Designing a minibinder against an ArsR/SmtB regulator

How can a small protein grip a surface where an exposed phenylalanine sits among histidines, hydroxyl groups and charges of both signs? Covering the ring calls for hydrocarbon, while polar groups that lose their water need new partners. That is the problem posed by this largely helical site on an ArsR/SmtB family metalloregulator, a transcription factor from Candidatus Accumulibacter.

Target sequence: SIVRFDSNALPDRQYFGIVGTMTNTDAVTALAALAQDSRLAIFRLLVNNTPAGLTVGLIAEQLELPAPTLSFHLKTLTHAGLIRTAQEGRFVRCHAAMDRIDALVGFLTDNCCGGHPEICQAREP

Starting binder, 73 residues: GKKMKKEFIELFLKALKALGNNDFTEKEVEEFLEASSREAIIEHIKSDARANPGNKELYEELLEMYLKLIEAQ

Predicted complex (target, then binder):
């Protein structure tokens, strides 16, 4: 089930289908989810705490957000694929979906430089 | 009143769906509205409007209804 690429990828946009491909709709959804101050702050906080993530309570404490406000924003970010959550006993732990942000950056820079990426090695590790 | 608040929540849900956020409930929206400042709610609406310019009328209606709702209080 993980062997689909154009000829063998998984049923939907799974592992590298998810990491290496992103639709225009997915990108618009992700960008819309980040286009709000609180959601951007939440996402950046989770990136800064990768890979361990943070519990919902710690996010609320650090950003000083009321719990229902944070819950609303986390659901928006989760729907956009930008974060993932895991139940940890009675707590929920949130993680930035680093593969999804990599896919978004790849989508945004695809075909850079008129199709000549060697000209535009503007950034290296 | 309570009728105006319910109409606002229904429109708020419609606006969320217009951005692909299909999983929200009325209760979640209500709790968000109660927990957030008026300024934060206004900024949320304006932010979503910027993200969905093809639905400008929807967000204008949503903001107008919100302003009427808080003025009635």
């Amino acid at each position: 089930s993980i062997v689909r690429f154009d000829s063998n990828a998984l049923p939907d946009r799974q592992y590298f289908g998810i990491v290496g491909t992103m639709t225009n709709t997915d990108a618009v959804t992700a960008l819309a989810a980040l286009a709000q101050d609180s959601r951007l702050a939440i996402f950046r906080l989770l990136v800064n705490n990768t890979p361990a993530g943070l519990t919902v309570g710690l996010i609320a404490e650090q950003l000083e957000l009321p719990a229902p406000t944070l819950s609303f924003h986390l659901k928006t970010l989760t729907h956009a694929g930008l974060i993932r959550t895991a139940q940890e006993g009675r707590f929920v732990r949130c993680h930035a979906a680093m593969d999804r942000i990599d896919a978004l950056v790849g989508f945004l820079t695809d075909n850079c430089c008129g199709g000549h990426p060697e000209i535009c090695q503007a950034r290296e590790p | 009143g309570k009728k105006m608040k319910k109409e606002f929540i229904e429109l708020f849900l419609k606006a969320l769906k217009a951005l692909g956020n299909n999983d929200f409930t009325e209760k979640e929206v209500e709790e968000f509205l109660e927990a957030s400042s008026r300024e934060a709610i206004i900024e949320h609406i304006k932010s979503d409007a910027r993200a969905n310019p093809g639905n400008k009328e929807l967000y204008e209606e949503l903001l107008e209804m919100y302003l009427k709702l808080i003025e009635a209080q």

Every structure and outcome here is computed, with a prediction deciding each verdict in place of a laboratory measurement. Each candidate is built from the current lead, initially the starting binder, and compared with it. Swapped residues always belong to the binder.

1. What does lysine do in place of Leu16, Phe24 and Glu28? Leu16, in the first helix, and Phe24, in the following loop, rest against target Phe72. Phe24 also touches target Lys75, which forms a salt bridge with Glu28 of the second helix. Result: The candidate comes out far behind in the prediction, with no reliable binding arrangement. Charge beside the ring and repulsion from the target's lysine are both plausible causes.

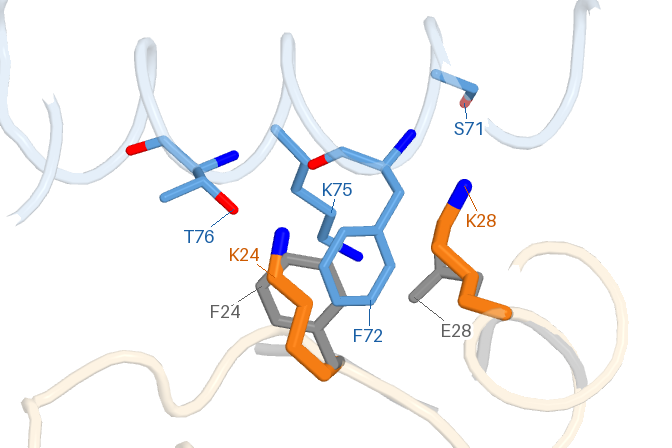
Lysine in place of Phe24 and Glu28, overlaid on the earlier pose near target Phe72 and Lys75, with old side chains gray, new ones orange and target residues blue. The close-ups each come from a single predicted structure, whose polar contacts are dashed; the text follows the consensus of the predictions, so the two can differ.

2. How does leucine fare in place of His44? This third-helix histidine lies against target Phe72. Result: The swap is expected to enhance affinity greatly, and the candidate becomes the current lead. Leu44 only grazes target Gln36, Arg39, Phe72 and His73, so contacts do not explain the gain. Leucine may be easier to bury than a polar ring, or may steady the helix.

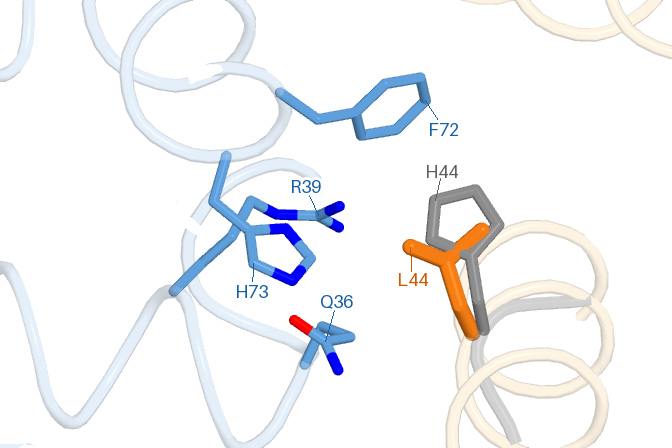
Leucine in place of His44, beside target Gln36, Arg39, Phe72 and His73.

3. What about asparagine in place of Ser36? This loop serine hydrogen bonds to target Thr69. Result: Predicted affinity falls sharply. Asn36 keeps the bond and presses against the threonine, while binder Ser47 loses contact with target Gln36. The larger side chain may shift the binder's seating.

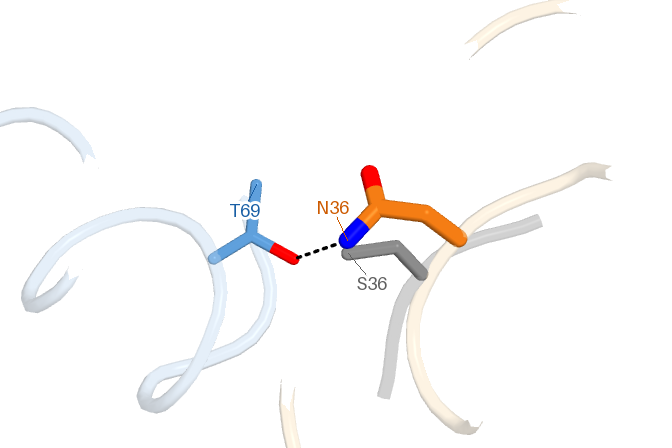
Asparagine in place of Ser36, next to target Thr69.

4. What happens with tryptophan in place of Phe24? The phenylalanine nestles against target Phe72 and Lys75. Result: This candidate lands far behind in the prediction, and its position on the target is uncertain. The fused double ring is probably too broad for the space.

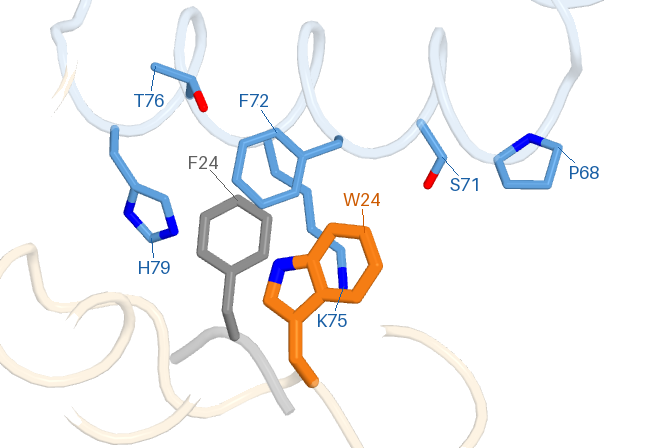
Tryptophan in place of Phe24, near target Phe72, Lys75, Thr76 and His79.

5. What comes of leucine in place of Asn21 and alanine in place of Glu31? Asn21, in a loop, brushes target Thr76 and His79; Glu31, in the second helix, skims target Pro68. Result: The pair comes out ahead in the prediction and joins the current lead. Leu21 settles against target Thr76 and His79, while Ala31 stays peripheral. Added nonpolar contact is a likely reason, though neither swap is tested alone.

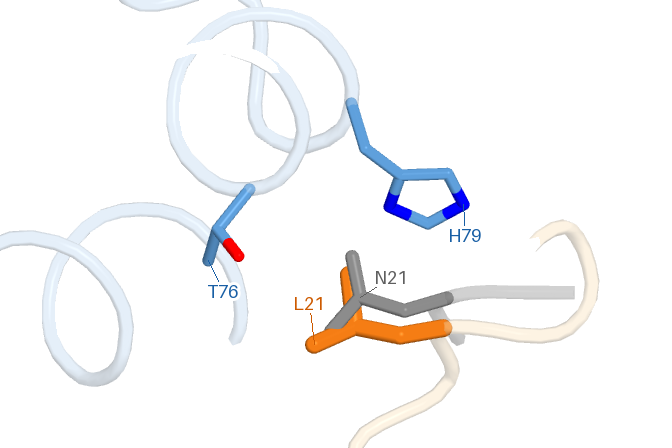
Leucine in place of Asn21, beside target Thr76 and His79.

6. Does alanine in place of Glu71 matter? This fourth-helix glutamate has no lasting contact with the target. Result: Predicted affinity is essentially unchanged, so the current lead stays. Ala71 makes no steady contact either, as fits a position away from the interface.

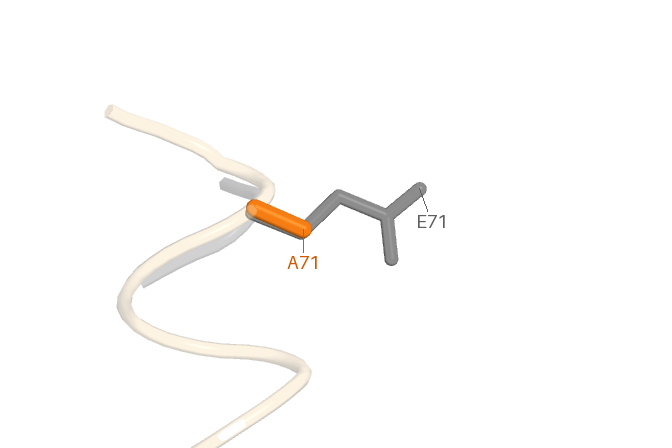
Alanine in place of Glu71, with no target residue close enough to show.

7. How do tyrosine in place of Glu43 and histidine in place of Ser47 fare? Both third-helix residues meet target Gln36, and Glu43 hydrogen bonds to it while sitting near the like charge of target Asp37. Result: The swaps are expected to reduce affinity greatly. No dependable complex emerges, perhaps because one or both rings crowd the target's loop.

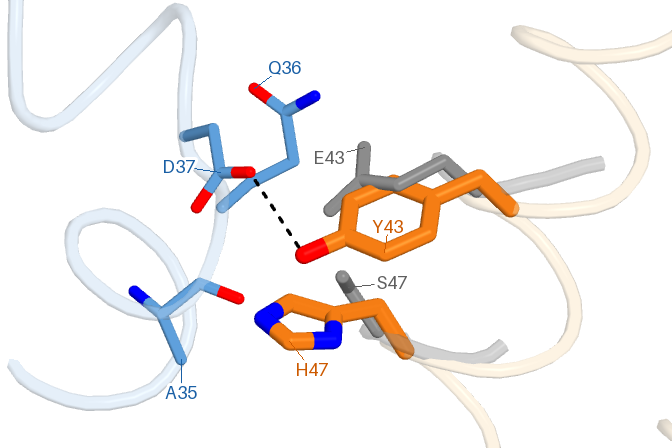
Tyrosine in place of Glu43 and histidine in place of Ser47, near target Ala35, Gln36 and Asp37.

8. What about phenylalanine in place of Leu44 and tryptophan in place of Ala51? In the current lead's model, these third-helix residues touch target Gln36 and Ala32, respectively. Result: The prediction puts this candidate far behind. Phe44 reaches target Gln36, Phe72 and His73, and Trp51 trades target Ala32 for Ala35. Despite the new contacts, the added bulk may keep the helix from lying comfortably.

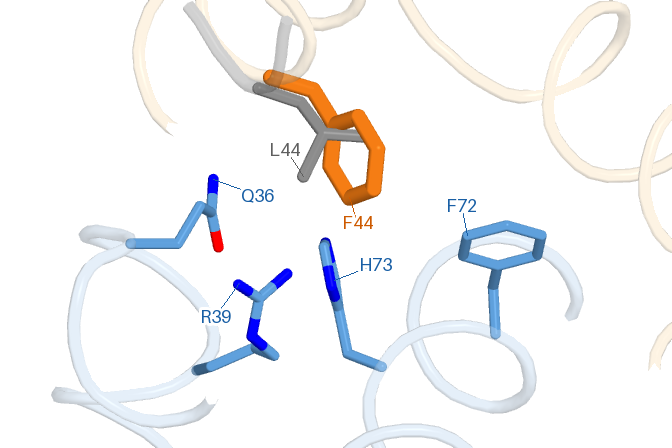
Phenylalanine in place of Leu44, among target Gln36, Arg39, Phe72 and His73.

9. What does aspartate do in place of Glu43? The glutamate bonds to target Gln36 and lies close to target Asp37. Result: The prediction is about level, and the swap is not kept. The shorter Asp43 has no steady contact, so losing a hydrogen bond may be offset by easing repulsion.

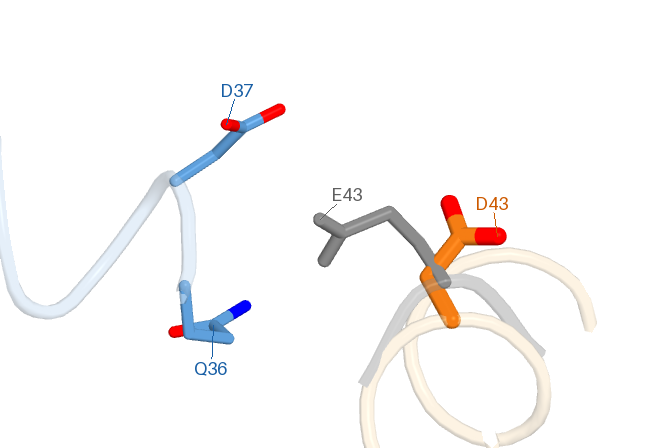
Aspartate in place of Glu43, near target Gln36 and Asp37.

10. What follows from glutamate in place of Ala40, asparagine in place of Glu43 and isoleucine in place of Leu58? Of these, only Glu43 steadily meets the target, at Gln36 and near Asp37. Ala40 is in the third helix and Leu58 in the fourth. Result: Together they are expected to enhance affinity, making a new current lead. Glu40 hydrogen bonds to target Gln36, Ser38 and His73 and leans on Thr69. Asn43 bonds to target Gln36 and to both side chain and backbone of Asp37, while Ile58 stays clear. Turning repulsion into hydrogen bonding plausibly helps, but the credit is shared.

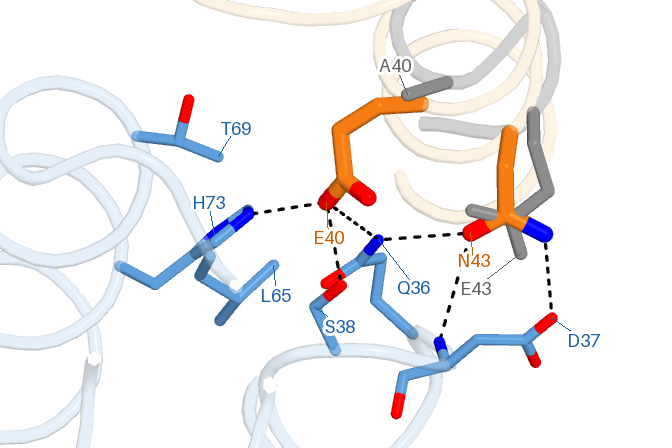
Asparagine in place of Glu43 and glutamate in place of Ala40, facing target Gln36, Asp37, Ser38 and His73.

11. How do isoleucine in place of Phe12, threonine in place of Leu21 and aspartate in place of Phe32 fare? Phe12 and Phe32, from the first two helices, flank target Phe72. Phe32 also touches target Thr69, and Leu21 covers target His79. Result: Predicted affinity drops steeply, with no trustworthy placement of the binder. Removing two rings and adding a charge probably disrupts the nonpolar pocket.

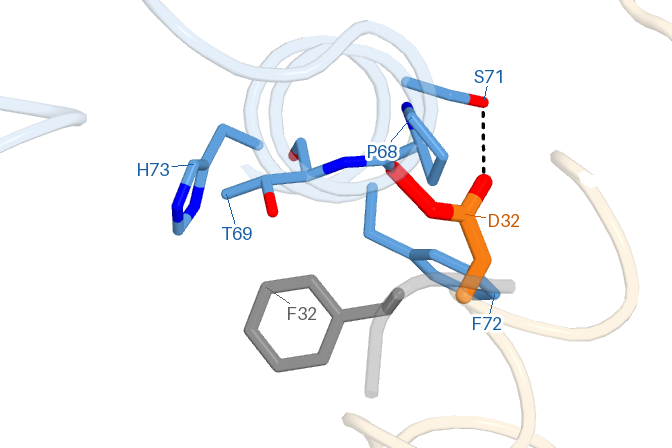
Aspartate in place of Phe32, near target Thr69, Phe72 and His73.

12. What of tyrosine in place of Phe12, isoleucine in place of Phe24 and leucine in place of Phe32? All three phenylalanines contact target Phe72. Result: The candidate trails far behind in the prediction. Ile24 keeps the old contacts, but Tyr12 hardly reaches the target's ring, Leu32 loses target Thr69, and binder Glu40 loses bonds to target Gln36 and Ser38. The pocket seems to depend on shape as well as hydrophobicity.

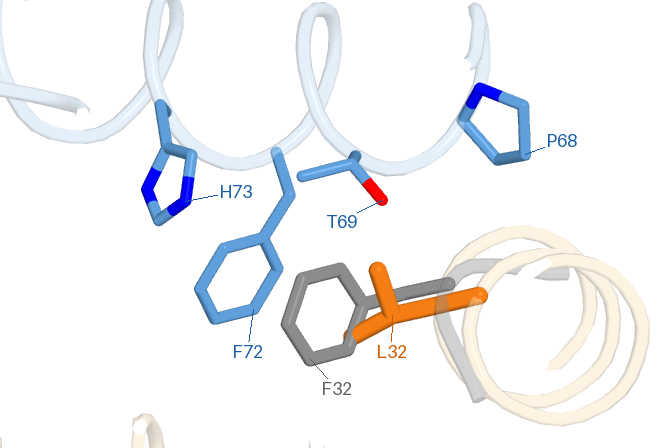
Leucine in place of Phe32, near target Pro68, Thr69 and Phe72.

13. What happens with aspartate in place of Leu21, serine in place of Leu44 and glutamine in place of Asp48? The leucines touch target His79 and Phe72, respectively, and third-helix Asp48 forms a salt bridge with target Arg39. Result: The set is expected to reduce affinity. Asp21 gains a hydrogen bond to target His79, but Ser44 makes only glancing contacts, the salt bridge disappears and binder Asn43 loses its bonds. Those losses likely outweigh the gain.

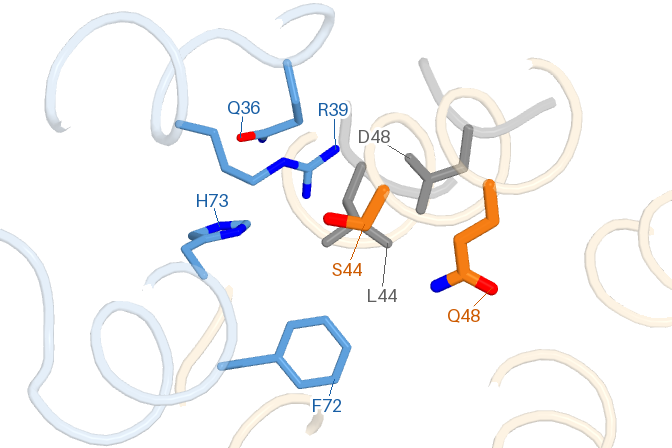
Serine in place of Leu44 and glutamine in place of Asp48, near target Arg39 and Phe72.

14. What about glutamine in place of Glu40 and alanine in place of Asn55? Glu40 bonds to target Gln36, Ser38 and His73; Asn55, in a loop, has no steady target contact. Result: The prediction hardly moves, and the current lead stands. Gln40 merely brushes target Leu65 and Thr69, and Ala55 stays clear. The glutamate's hydrogen bonds may be worth less than they appear.

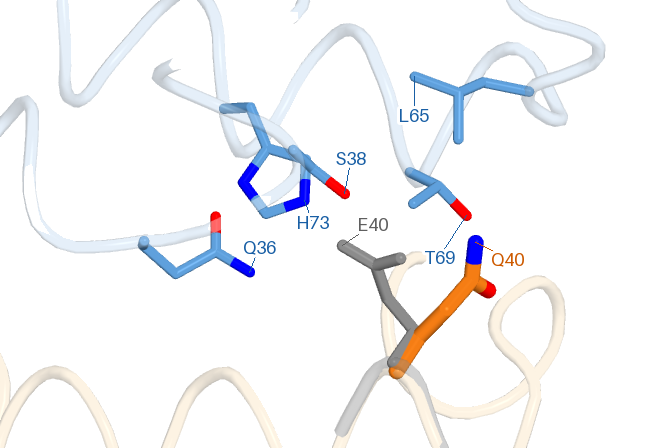
Glutamine in place of Glu40, near target Gln36, Ser38, Thr69 and His73.

15. How do isoleucine in place of Glu28 and histidine in place of Leu44 fare? Glu28 pairs with target Lys75, and Leu44 rests on target Phe72. Result: This candidate finishes far behind in the prediction, without a convincing binding arrangement. Restoring histidine reverses the gain of candidate 2 and could suffice, so the salt bridge's value remains unclear.

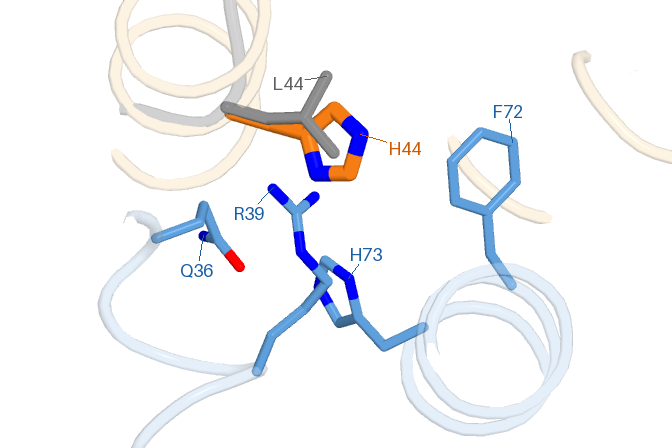
Histidine in place of Leu44, overlaid on the earlier pose near target Gln36, Arg39, Phe72 and His73.

16. What comes of aspartate in place of Glu40 and methionine in place of Leu44? Glu40 reaches target Gln36, Ser38, Thr69 and His73, while Leu44 touches target Phe72. Result: Predicted affinity declines. Asp40 makes no lasting contact, and Met44 lies against target Gln36 instead of the ring. Since candidate 14 tolerates losing the glutamate's bonds, methionine is a reasonable suspect, though aspartate may also weaken the helix.

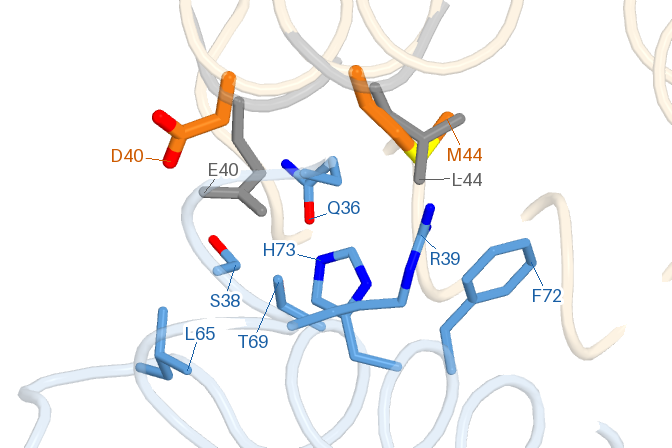
Aspartate in place of Glu40 and methionine in place of Leu44, near target Gln36, Ser38, Phe72 and His73.

17. What does tyrosine do in place of Phe24? The existing ring sits against target Phe72 and Lys75. Result: The two designs are roughly tied in the prediction, so phenylalanine stays. Tyr24 keeps both contacts and adds hydrogen bonds to target Thr76 and the backbone of Phe72. These may only repay the cost of taking its hydroxyl out of water.

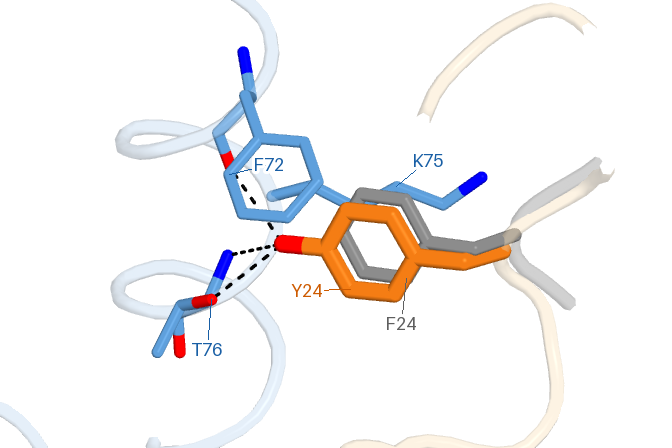
Tyrosine in place of Phe24, beside target Phe72, Lys75 and Thr76.

The best design overall is candidate 10, carrying Leu21, Ala31, Glu40, Asn43, Leu44 and Ile58. It comes out far ahead of the start in the prediction, with a confidently modelled interface.

Final binder: GKKMKKEFIELFLKALKALGLNDFTEKEVEAFLEASSREEIINLIKSDARANPGNKEIYEELLEMYLKLIEAQ

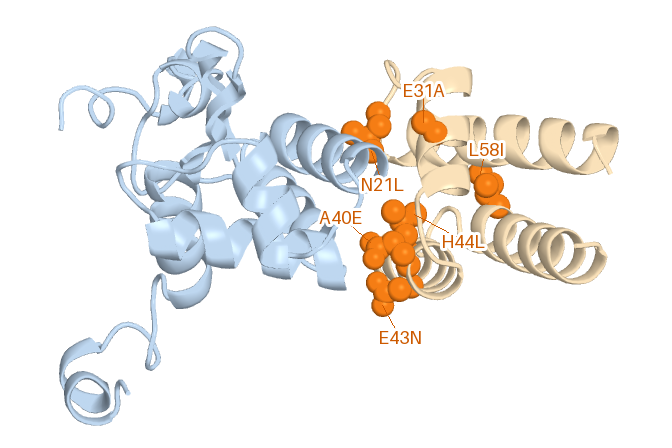
The final complex, with the target pale blue, the binder pale orange and side chains that differ from the start shown as orange spheres.

What does this target want? The predictions favor a fitted nonpolar pocket around target Phe72, built from binder Phe12, Leu16, Phe24, Phe32 and Leu44. Leucine at binder position 44 is the best-supported gain, and position 24 accepts phenylalanine or tyrosine but not tryptophan. Binder Leu21 extends the cover to target His79.

Around the pocket, the favored design keeps binder Ser36 against target Thr69, a neutral Asn43 beside target Asp37, and the acids Glu28 and Asp48 opposite target Lys75 and Arg39, although neither salt bridge is tested alone. Binder position 40 appears to accept glutamate or glutamine. The predictions discourage asparagine at binder position 36 and, on the evidence of combined swaps, charges in the pocket and bulky rings along the third helix. Extra hydrogen bonds alone do not guarantee a better predicted binder.